# Side Chains at the Interface of a SarZ Minibinder

The starting design was an 89-residue minibinder with four helices, modelled against the HTH-type transcriptional regulator SarZ from Mycoplasmatota.

Target sequence: MRAQDLERLLFNLRKMGIYKHKKYSLSNADITLLFSVWFGPENGIKPSSIAERLDVTLPAITHKMNTLVEQGYLTRRDSKTDQRVSYVLLTEKGLSYVESIKDDYYQRMLKLVKHLGERDTAVLFRILTKISKLGKL

Starting design: MSLMERLASAKPAMELASQSGGEMQQFAFFFGLFLSDLIVENAKKIGLSPKNRERLKKMTKRLSKSGSKEAMQRLIDLLEEIAKEEAKN

Co-folded model of the target and the binder:
């Protein structure tokens, strides 16, 4: 298997999980940012932590976060001890939006398992986990 | 698939989710959660005890409300505990 074939396979698997969404009002990049907050600490996550996790610049994350705050999906909470530090949390609107996307993901997993069968699905995920530990290809 | 095979798939999926970010974290999280729900749905057929079925069901419901690293770790720990209990059989 050539490295190009592996990269194409990984792109297609990611596309199955992300790019086969129902049409949502937010972009995939916005949805990914909402999930980064949802996967973060319950008391909120620092924008720098998201930028590091997503391998993007802090100004780019800050700009997108400000847009999502203006749209009502995110809110900011300032540190009581350092006003220069802020944290980001999901609003009720943001949580509801994430919940609607989770249902769509679940339906996609049902289709995947129906197509592959449970054994082949488990093998696929075991292989993906091994690949993820290689880092960049 | 056996119960042990299902547990061995769900735990690594959730571990990957806990260690990842971006689209990989989303994919791994929902896959791990989905595999855990399949265990719950098939508990009688695959021999999962009613006690462990209820524990796992409660934990997957909790994860539908909170995807934090702490919540993911609790499911990872539960899956490992169940795997150890079932391995004695």
């Amino acid at each position: 298997m050539r490295a190009q074939d592996l990269e194409r396979l990984l792109f297609n698997l990611r596309k199955m999980g992300i790019y086969k969404h129902k049409k949502y009002s937010l972009s995939n990049a916005d949805i990914t940012l909402l999930f980064s907050v949802w996967f973060g600490p319950e008391n909120g996550i620092k924008p720098s932590s998201i930028a590091e996790r997503l391998d993007v610049t802090l100004p780019a994350i800050t700009h997108k976060m400000n847009t999502l705050v203006e749209q009502g999906y995110l809110t900011r909470r300032d540190s009581k001890t350092d006003q220069r530090v802020s944290y980001v949390l999901l609003t009720e609107k943001g949580l509801s939006y994430v919940e609607s996307i989770k249902d769509d993901y679940y339906q996609r997993m049902l289709k995947l398992v129906k197509h592959l069968g449970e054994r082949d699905t488990a093998v696929l995920f075991r292989i993906l986990t091994k690949i993820s530990k290689l880092g960049k290809l | 698939m056996s119960l042990m095979e299902r547990l061995a798939s769900a735990k690594p999926a959730m571990e990957l989710a806990s260690q990842s970010g971006g689209e990989m974290q989303q994919f791994a999280f929902f896959f791990g959660l989905f595999l855990s729900d399949l265990i719950v749905e098939n508990a009688k057929k695959i021999g999962l005890s009613p006690k462990n079925r209820e524990r796992l069901k409660k934990m997957t419901k909790r994860l539908s409300k909170s995807g934090s690293k702490e919540a993911m770790q609790r499911l990872i720990d539960l899956l490992e505990e169940i795997a150890k209990e079932e391995a004695k059989n």

All structures and binding outcomes described here came from computation, and none was measured.

The binder's helix 2 lay at the centre of the interface. Its phenylalanines at positions 27, 29, 30, 31 and 34 covered a hydrophobic target surface that included Phe35, Trp38, Phe39, Tyr105, Tyr106, Met109 and Phe125. Helix 1 also rested against target Phe125 and formed salt bridges with target Glu118 and Arg119. On helix 4, binder Lys69 sat near another positive charge, target Arg53.

Each mutant was made from, and compared with, the running best, which at first was the starting design. All mutations were in the binder.

## 1. Ala13Glu/Phe29Tyr/Gly67Gln

Binder Ala13 lay against target Phe125, and binder Phe29 against target Trp38 and Phe39, an aromatic pair that the binder's loop residue Gly67 only grazed. Predicted affinity decreased sharply, and the mutant was dropped.

No reliable bound structure emerged. Placing a charged glutamate against a phenylalanine ring could have been costly, but so could the added hydroxyl or the loss of a flexible glycine, and their effects could not be separated.

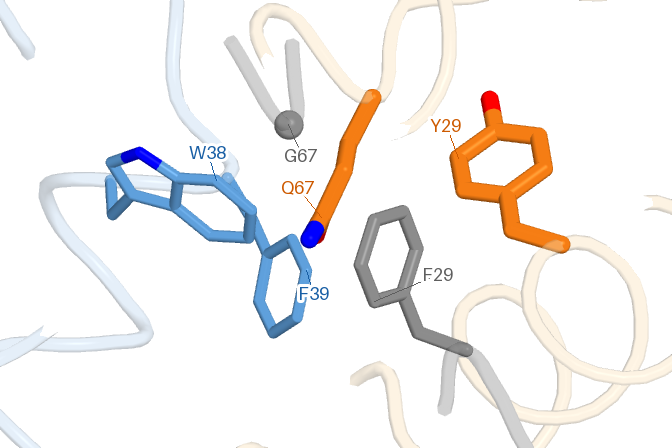
Phe29Tyr and Gly67Gln are laid onto the earlier design's pose beside target Trp38 and Phe39, with old side chains gray, new ones orange and target residues blue. Each close-up shows one of several predicted models, with close polar atoms joined by dashes; the text goes by what most predictions agree on, which may be fewer bonds.

## 2. Leu63Tyr

Leu63, on binder helix 3, made only marginal contact with target Trp38. With tyrosine there, predicted affinity decreased, so leucine stayed.

The mutant could not be placed on the target with confidence, leaving no contacts to explain the loss. One possibility was that the larger, rigid ring did not fit the space that leucine had occupied.

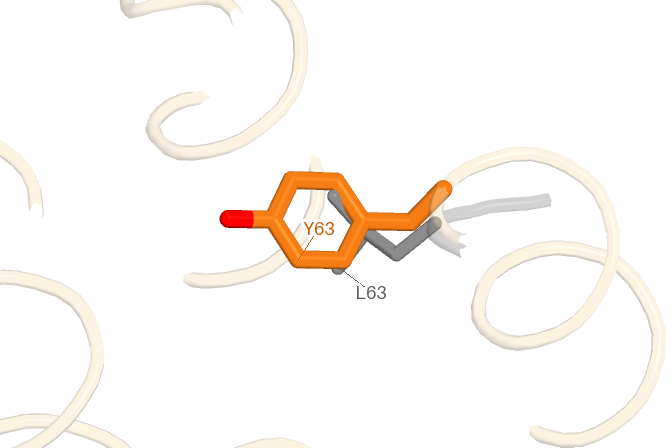
Leu63Tyr is shown with no target residue close enough to draw.

## 3. Phe30Ser/Asp37Trp/Met72Ile

Binder Phe30 nestled among target Phe35, Lys102 and Tyr105. Binder Asp37 hydrogen-bonded to target Tyr106, and binder Met72 brushed target Phe39. The three mutations together decreased predicted affinity, and the starting design remained the running best.

The binding mode was uncertain. Serine would leave most of a phenylalanine's space empty, and tryptophan cannot accept a hydrogen bond as aspartate does. Either was a plausible cause, though no mutation was tested alone.

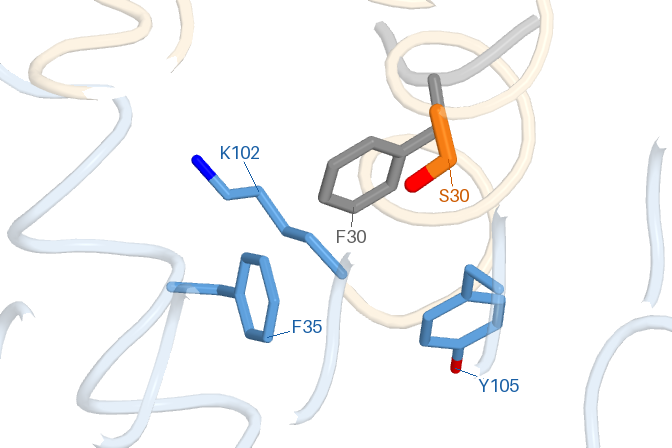
Phe30Ser appears with target Phe35, Lys102 and Tyr105.

## 4. Phe31Val

On binder helix 2, Phe31 contacted target Met109, Thr121 and Phe125. Predicted affinity increased with valine, and this mutant became the running best.

Val31 still reached target Met109 and Phe125 but gave up Thr121. The ring may have been too bulky for this site, whereas valine preserved hydrophobic contact in less space.

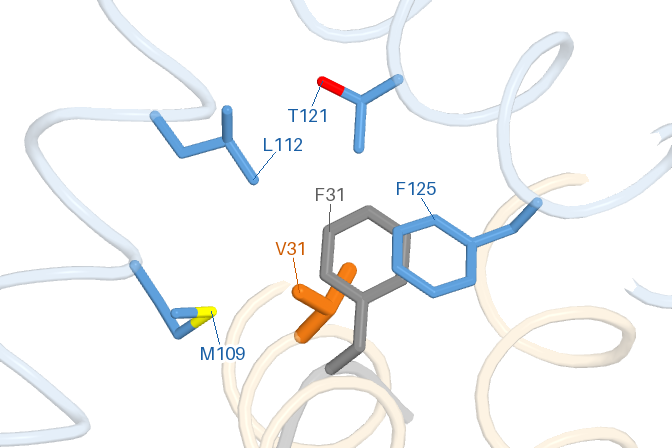
Phe31Val is shown among target Met109, Leu112, Thr121 and Phe125.

## 5. Phe34Val

One helical turn along, binder Phe34 pressed against target Tyr106, Met109, Leu110 and Val113. The mutation brought a large increase in predicted affinity and was carried forward with Phe31Val.

Valine kept the same partners, while contacts shifted elsewhere. Binder Phe30 and Leu33 now met target Tyr106, and binder Glu23 hydrogen-bonded to target Asn28, although binder Gln26 lost its hydrogen bond and packing with target Tyr105. The pattern suggested that the phenylalanine had propped the helix away from the target and that a smaller side chain let it settle.

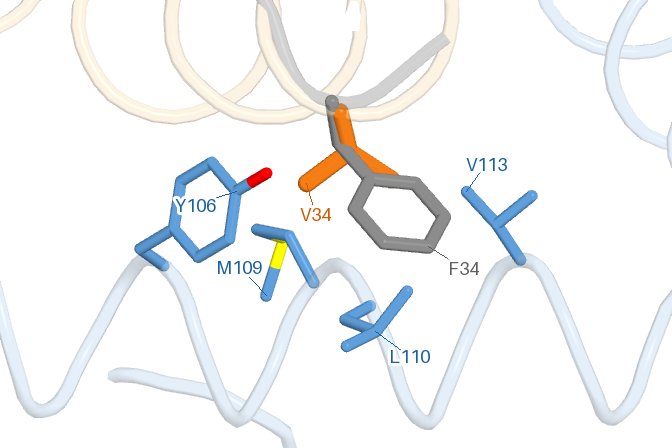
Phe34Val faces target Tyr106, Met109, Leu110 and Val113.

## 6. Leu16His

Leu16, on binder helix 1, rested on target Phe125. Histidine decreased predicted affinity greatly and was not retained.

The prediction gave no dependable arrangement of the two chains. Histidine's polar ring probably suited this hydrophobic patch poorly, since burying its nitrogens costs energy unless they find hydrogen-bond partners.

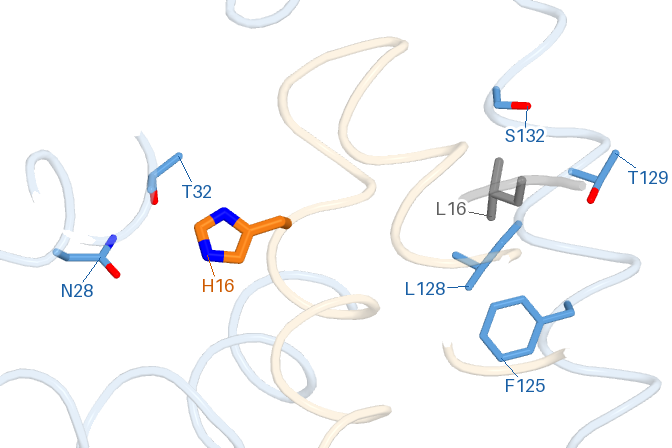
Leu16His is laid onto the earlier design's pose, with target Asn28, Thr32, Phe125, Leu128, Thr129 and Ser132.

## 7. Leu63Ala

Binder Leu63, at the fringe of target Trp38, was this time shortened. Predicted affinity was essentially unchanged, and the running best kept leucine.

Alanine still grazed the tryptophan, and the hydrogen bond from binder Glu23 to target Asn28 disappeared. Taken with Leu63Tyr, this suggested a position that contributed little to binding and tolerated a smaller side chain better than a larger one.

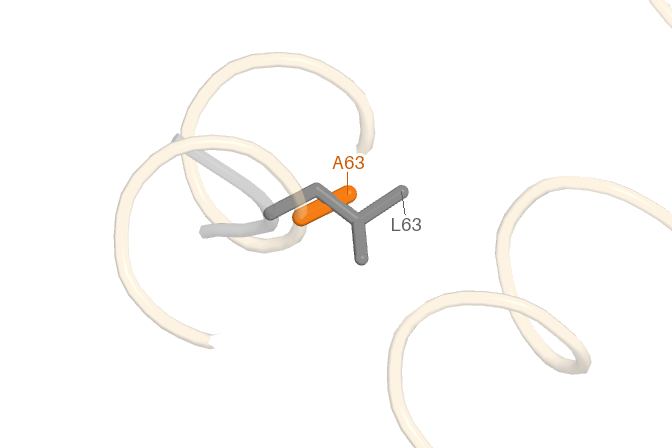
Leu63Ala appears alone, as no target residue lies near enough to be drawn.

## 8. Lys69Glu

Binder Lys69 made glancing contact with target Phe39 and the like-charged Arg53. Reversing its charge left predicted affinity about the same, and the mutant was set aside.

Glu69 formed a salt bridge with target Arg53, made backbone-to-backbone hydrogen bonds with target Phe39 and Gly40, and lay against Gly40 and Pro41 of the target's loop. Binder Ser68 also hydrogen-bonded to target Glu42, while binder Leu35 lost contact with target Val113. The richer network did not explain the flat result, though exposed polar bonds often do little more than replace bonds to water.

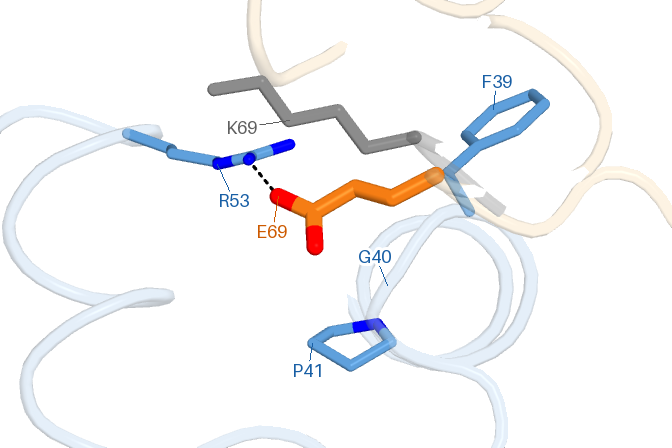
Lys69Glu is shown beside target Phe39, Gly40, Pro41 and Arg53.

## 9. Met24Leu

Met24, early in binder helix 2, had no consistent partner on the target. Predicted affinity held steady with leucine, and methionine was kept.

Leucine found no lasting contact either. Elsewhere, binder Gln26 met target Tyr105 and binder Asp37 leaned on target Tyr106, without evident benefit. Exchanging similar hydrophobic residues apparently mattered little here.

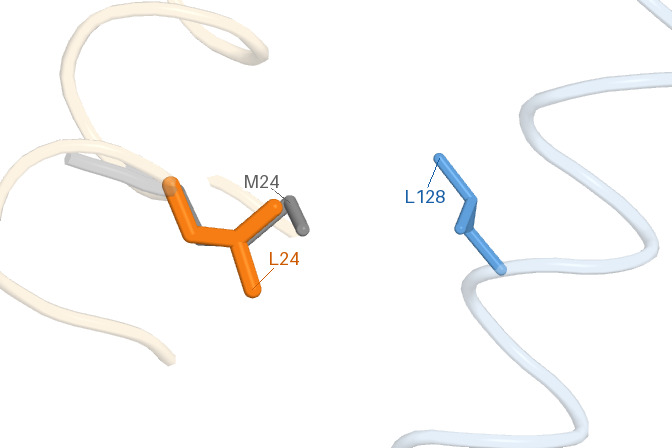
Met24Leu is drawn with target Leu128.

## 10. Gly22Val

Gly22, in the binder's loop before helix 2, lay just within reach of target Thr32 and Leu54. Adding a valine side chain decreased predicted affinity, so glycine remained.

Val22 contacted target Thr32, Phe35, Ser36 and Leu54, and binder Gln25 gained a hydrogen bond to target Arg53. However, binder Phe30 parted from target Phe35, and binder Glu23 lost its bond to target Asn28. Valine may have acted as a wedge that disturbed the central packing, or strained a turn that needed glycine's backbone freedom.

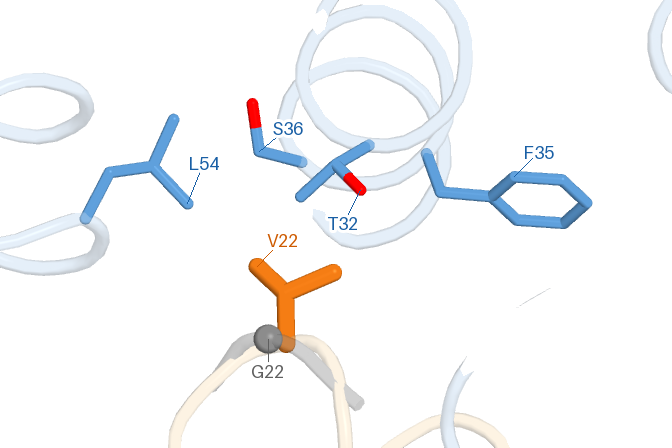
Gly22Val sits among target Thr32, Phe35, Ser36 and Leu54.

## 11. Arg6Lys

Binder Arg6 formed a salt bridge with target Glu118. There was no appreciable change in predicted affinity, and arginine stayed.

Lysine preserved the bridge and lay against the same glutamate, so either positive side chain seemed adequate.

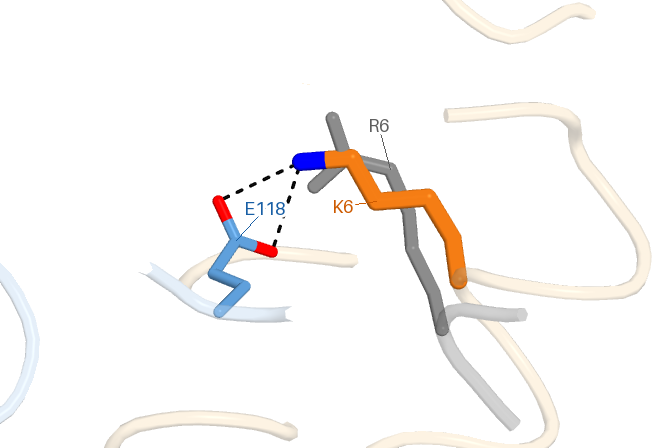
Arg6Lys is shown with target Glu118.

## 12. Pro12Ala/Lys69Glu/Ala71Asn

Pro12, in binder helix 1, skimmed target Thr129. On binder helix 4, Lys69 lay loosely by target Phe39 and Arg53, while binder Ala71 had no stable target contact. Predicted affinity increased, and all three mutations joined the two valines in the running best.

Glu69 again bridged to target Arg53 and bonded to the backbone of target Phe39 and Gly40. Binder Ser68 engaged target Glu42 and the backbone of target Trp38. Binder Ala12 and Asn71 only brushed target Thr129 and Glu42, respectively.

Because Lys69Glu alone had been neutral, the gain appeared to need at least one of the other mutations, perhaps in combination with it. Removing a proline could have steadied helix 1, but no mutant isolated that effect.

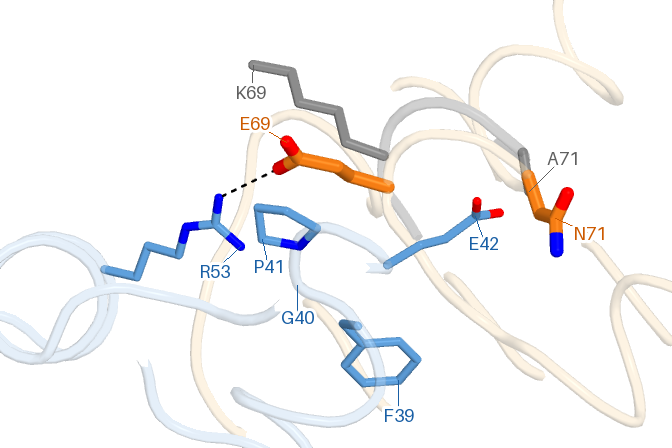
Lys69Glu and Ala71Asn appear with target Phe39, Gly40, Pro41, Glu42 and Arg53.

## 13. Met1Gln/Gln25Met/Leu35Pro

Binder Met1 lay across target Glu118 and Arg119, binder Gln25 touched target Phe39, and binder Leu35 touched target Thr121. A steep decrease in predicted affinity followed, and the mutant was discarded.

There was no trustworthy complex to inspect. Proline within helix 2 was a natural suspect, because it lacks the backbone hydrogen that helical bonding requires, but the other mutations could also have contributed.

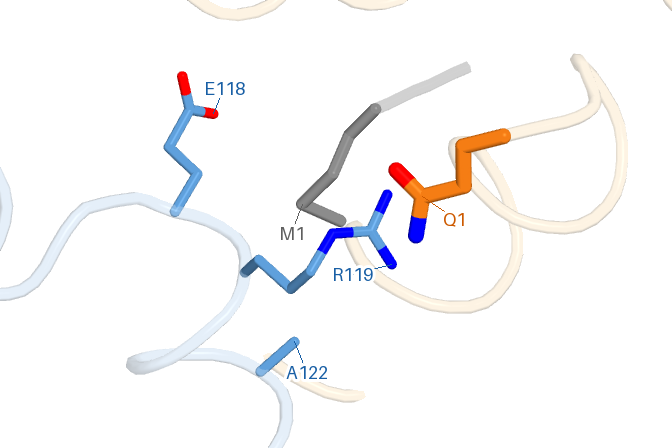
Met1Gln is laid onto the earlier design's pose near target Glu118, Arg119 and Ala122.

## 14. Met72His

In the running best, binder Met72 rested against target Phe39. Predicted affinity stayed level with histidine, which was not adopted.

His72 maintained that contact. Unlike position 16, this binder site accommodated a polar ring beside a target phenylalanine, possibly because it was more open to water.

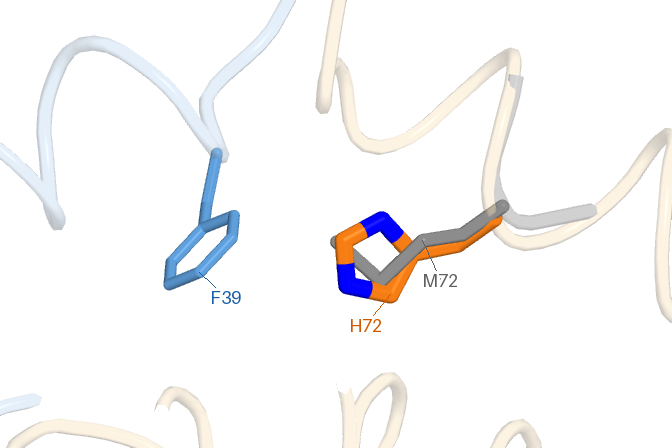
Met72His is shown next to target Phe39.

## 15. Ser18Ala

Ser18, on binder helix 1, made no persistent contact with the target. Alanine left predicted affinity effectively unaltered, and serine was retained.

The new residue was equally uninvolved, which suggested that the hydroxyl had played little part in the interface.

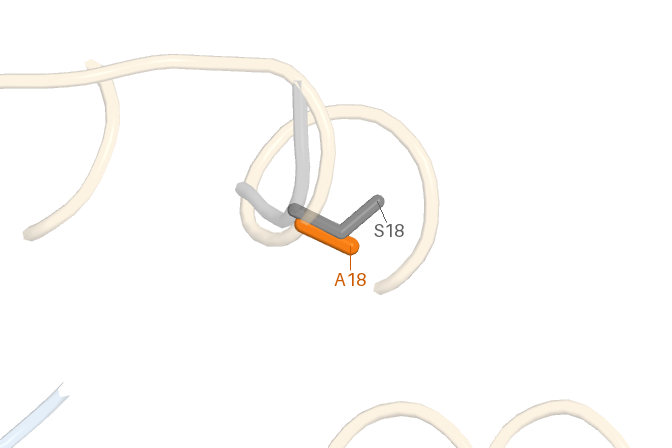
Ser18Ala is pictured without target residues, none being close enough to draw.

## 16. Glu5Gln

Binder Glu5 was paired with target Arg119 in a salt bridge. Removing the charge made no clear difference to predicted affinity, and the running best stood.

Gln5 had no regular target contact, so the bridge was lost without replacement. It had probably been worth little, as is common for ion pairs exposed to solvent.

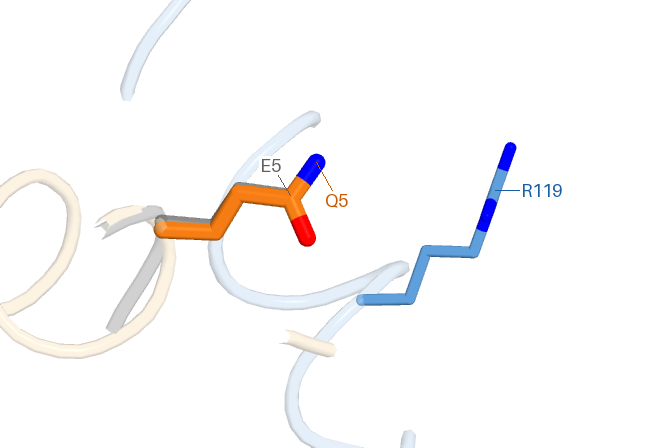
Glu5Gln is drawn with target Arg119.

## 17. Gln26Met

Binder Gln26 hydrogen-bonded to target Thr32 and lay among target Phe35, Phe39 and Tyr105. Predicted affinity was about the same with methionine, so glutamine stayed.

Met26 lost the hydrogen bond, kept the aromatic neighbours and reached target Ile18. Binder Glu23 also met that isoleucine while losing its salt bridge to target Arg14. Added hydrophobic contact may have roughly offset the polar losses.

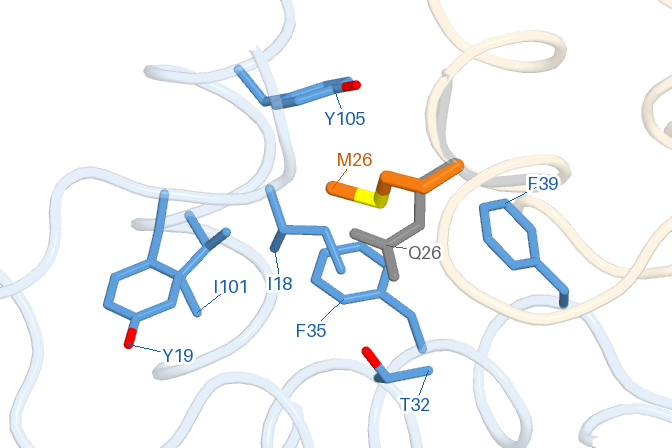
Gln26Met appears with target Ile18, Tyr19, Thr32, Phe35, Phe39, Ile101 and Tyr105.

## The best design and what SarZ asked of a binder

Mutant 12 was the best overall. It carried Pro12Ala/Phe31Val/Phe34Val/Lys69Glu/Ala71Asn and showed a large increase in predicted affinity over the start.

Final design: MSLMERLASAKAAMELASQSGGEMQQFAFFVGLVLSDLIVENAKKIGLSPKNRERLKKMTKRLSKSGSEENMQRLIDLLEEIAKEEAKN

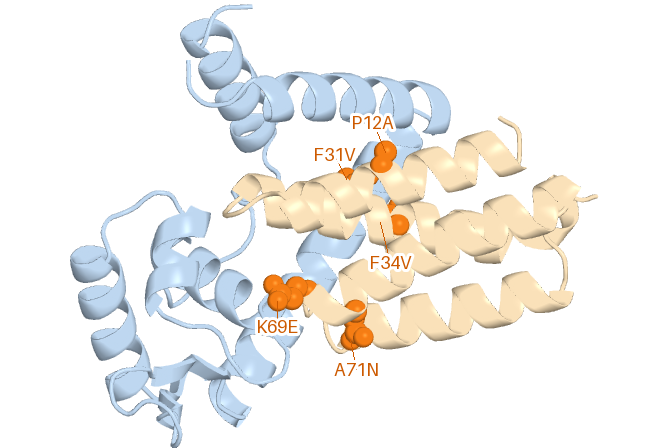
The whole final complex shows the target in pale blue and the binder in pale orange, with side chains that differ from the start as orange spheres.

The predictions favored a hydrophobic face on binder helix 2 with side chains sized to their sites. The clearest evidence came from positions 31 and 34, where valine outperformed phenylalanine against the target surface around Tyr106, Met109 and Phe125. Binder Phe27, Phe29 and Phe30 supplied aromatic packing nearby, though none was varied alone. On helix 1, the predictions favored nonpolar Leu16 and, less certainly, Ala13 facing target Phe125.

Around this core, the best design paired binder Glu69 with target Arg53, a change that accompanied a predicted gain only alongside Pro12Ala and Ala71Asn. Binder positions 5, 6, 18, 24, 26 and 72 each tolerated the one alternative tried.

The predictions argued against aromatic bulk at binder positions 31, 34 and 63, a polar ring at 16, and a branched side chain in place of Gly22. Combined mutants also cast doubt on a charge at 13, a small polar residue at 30 and proline within helix 2.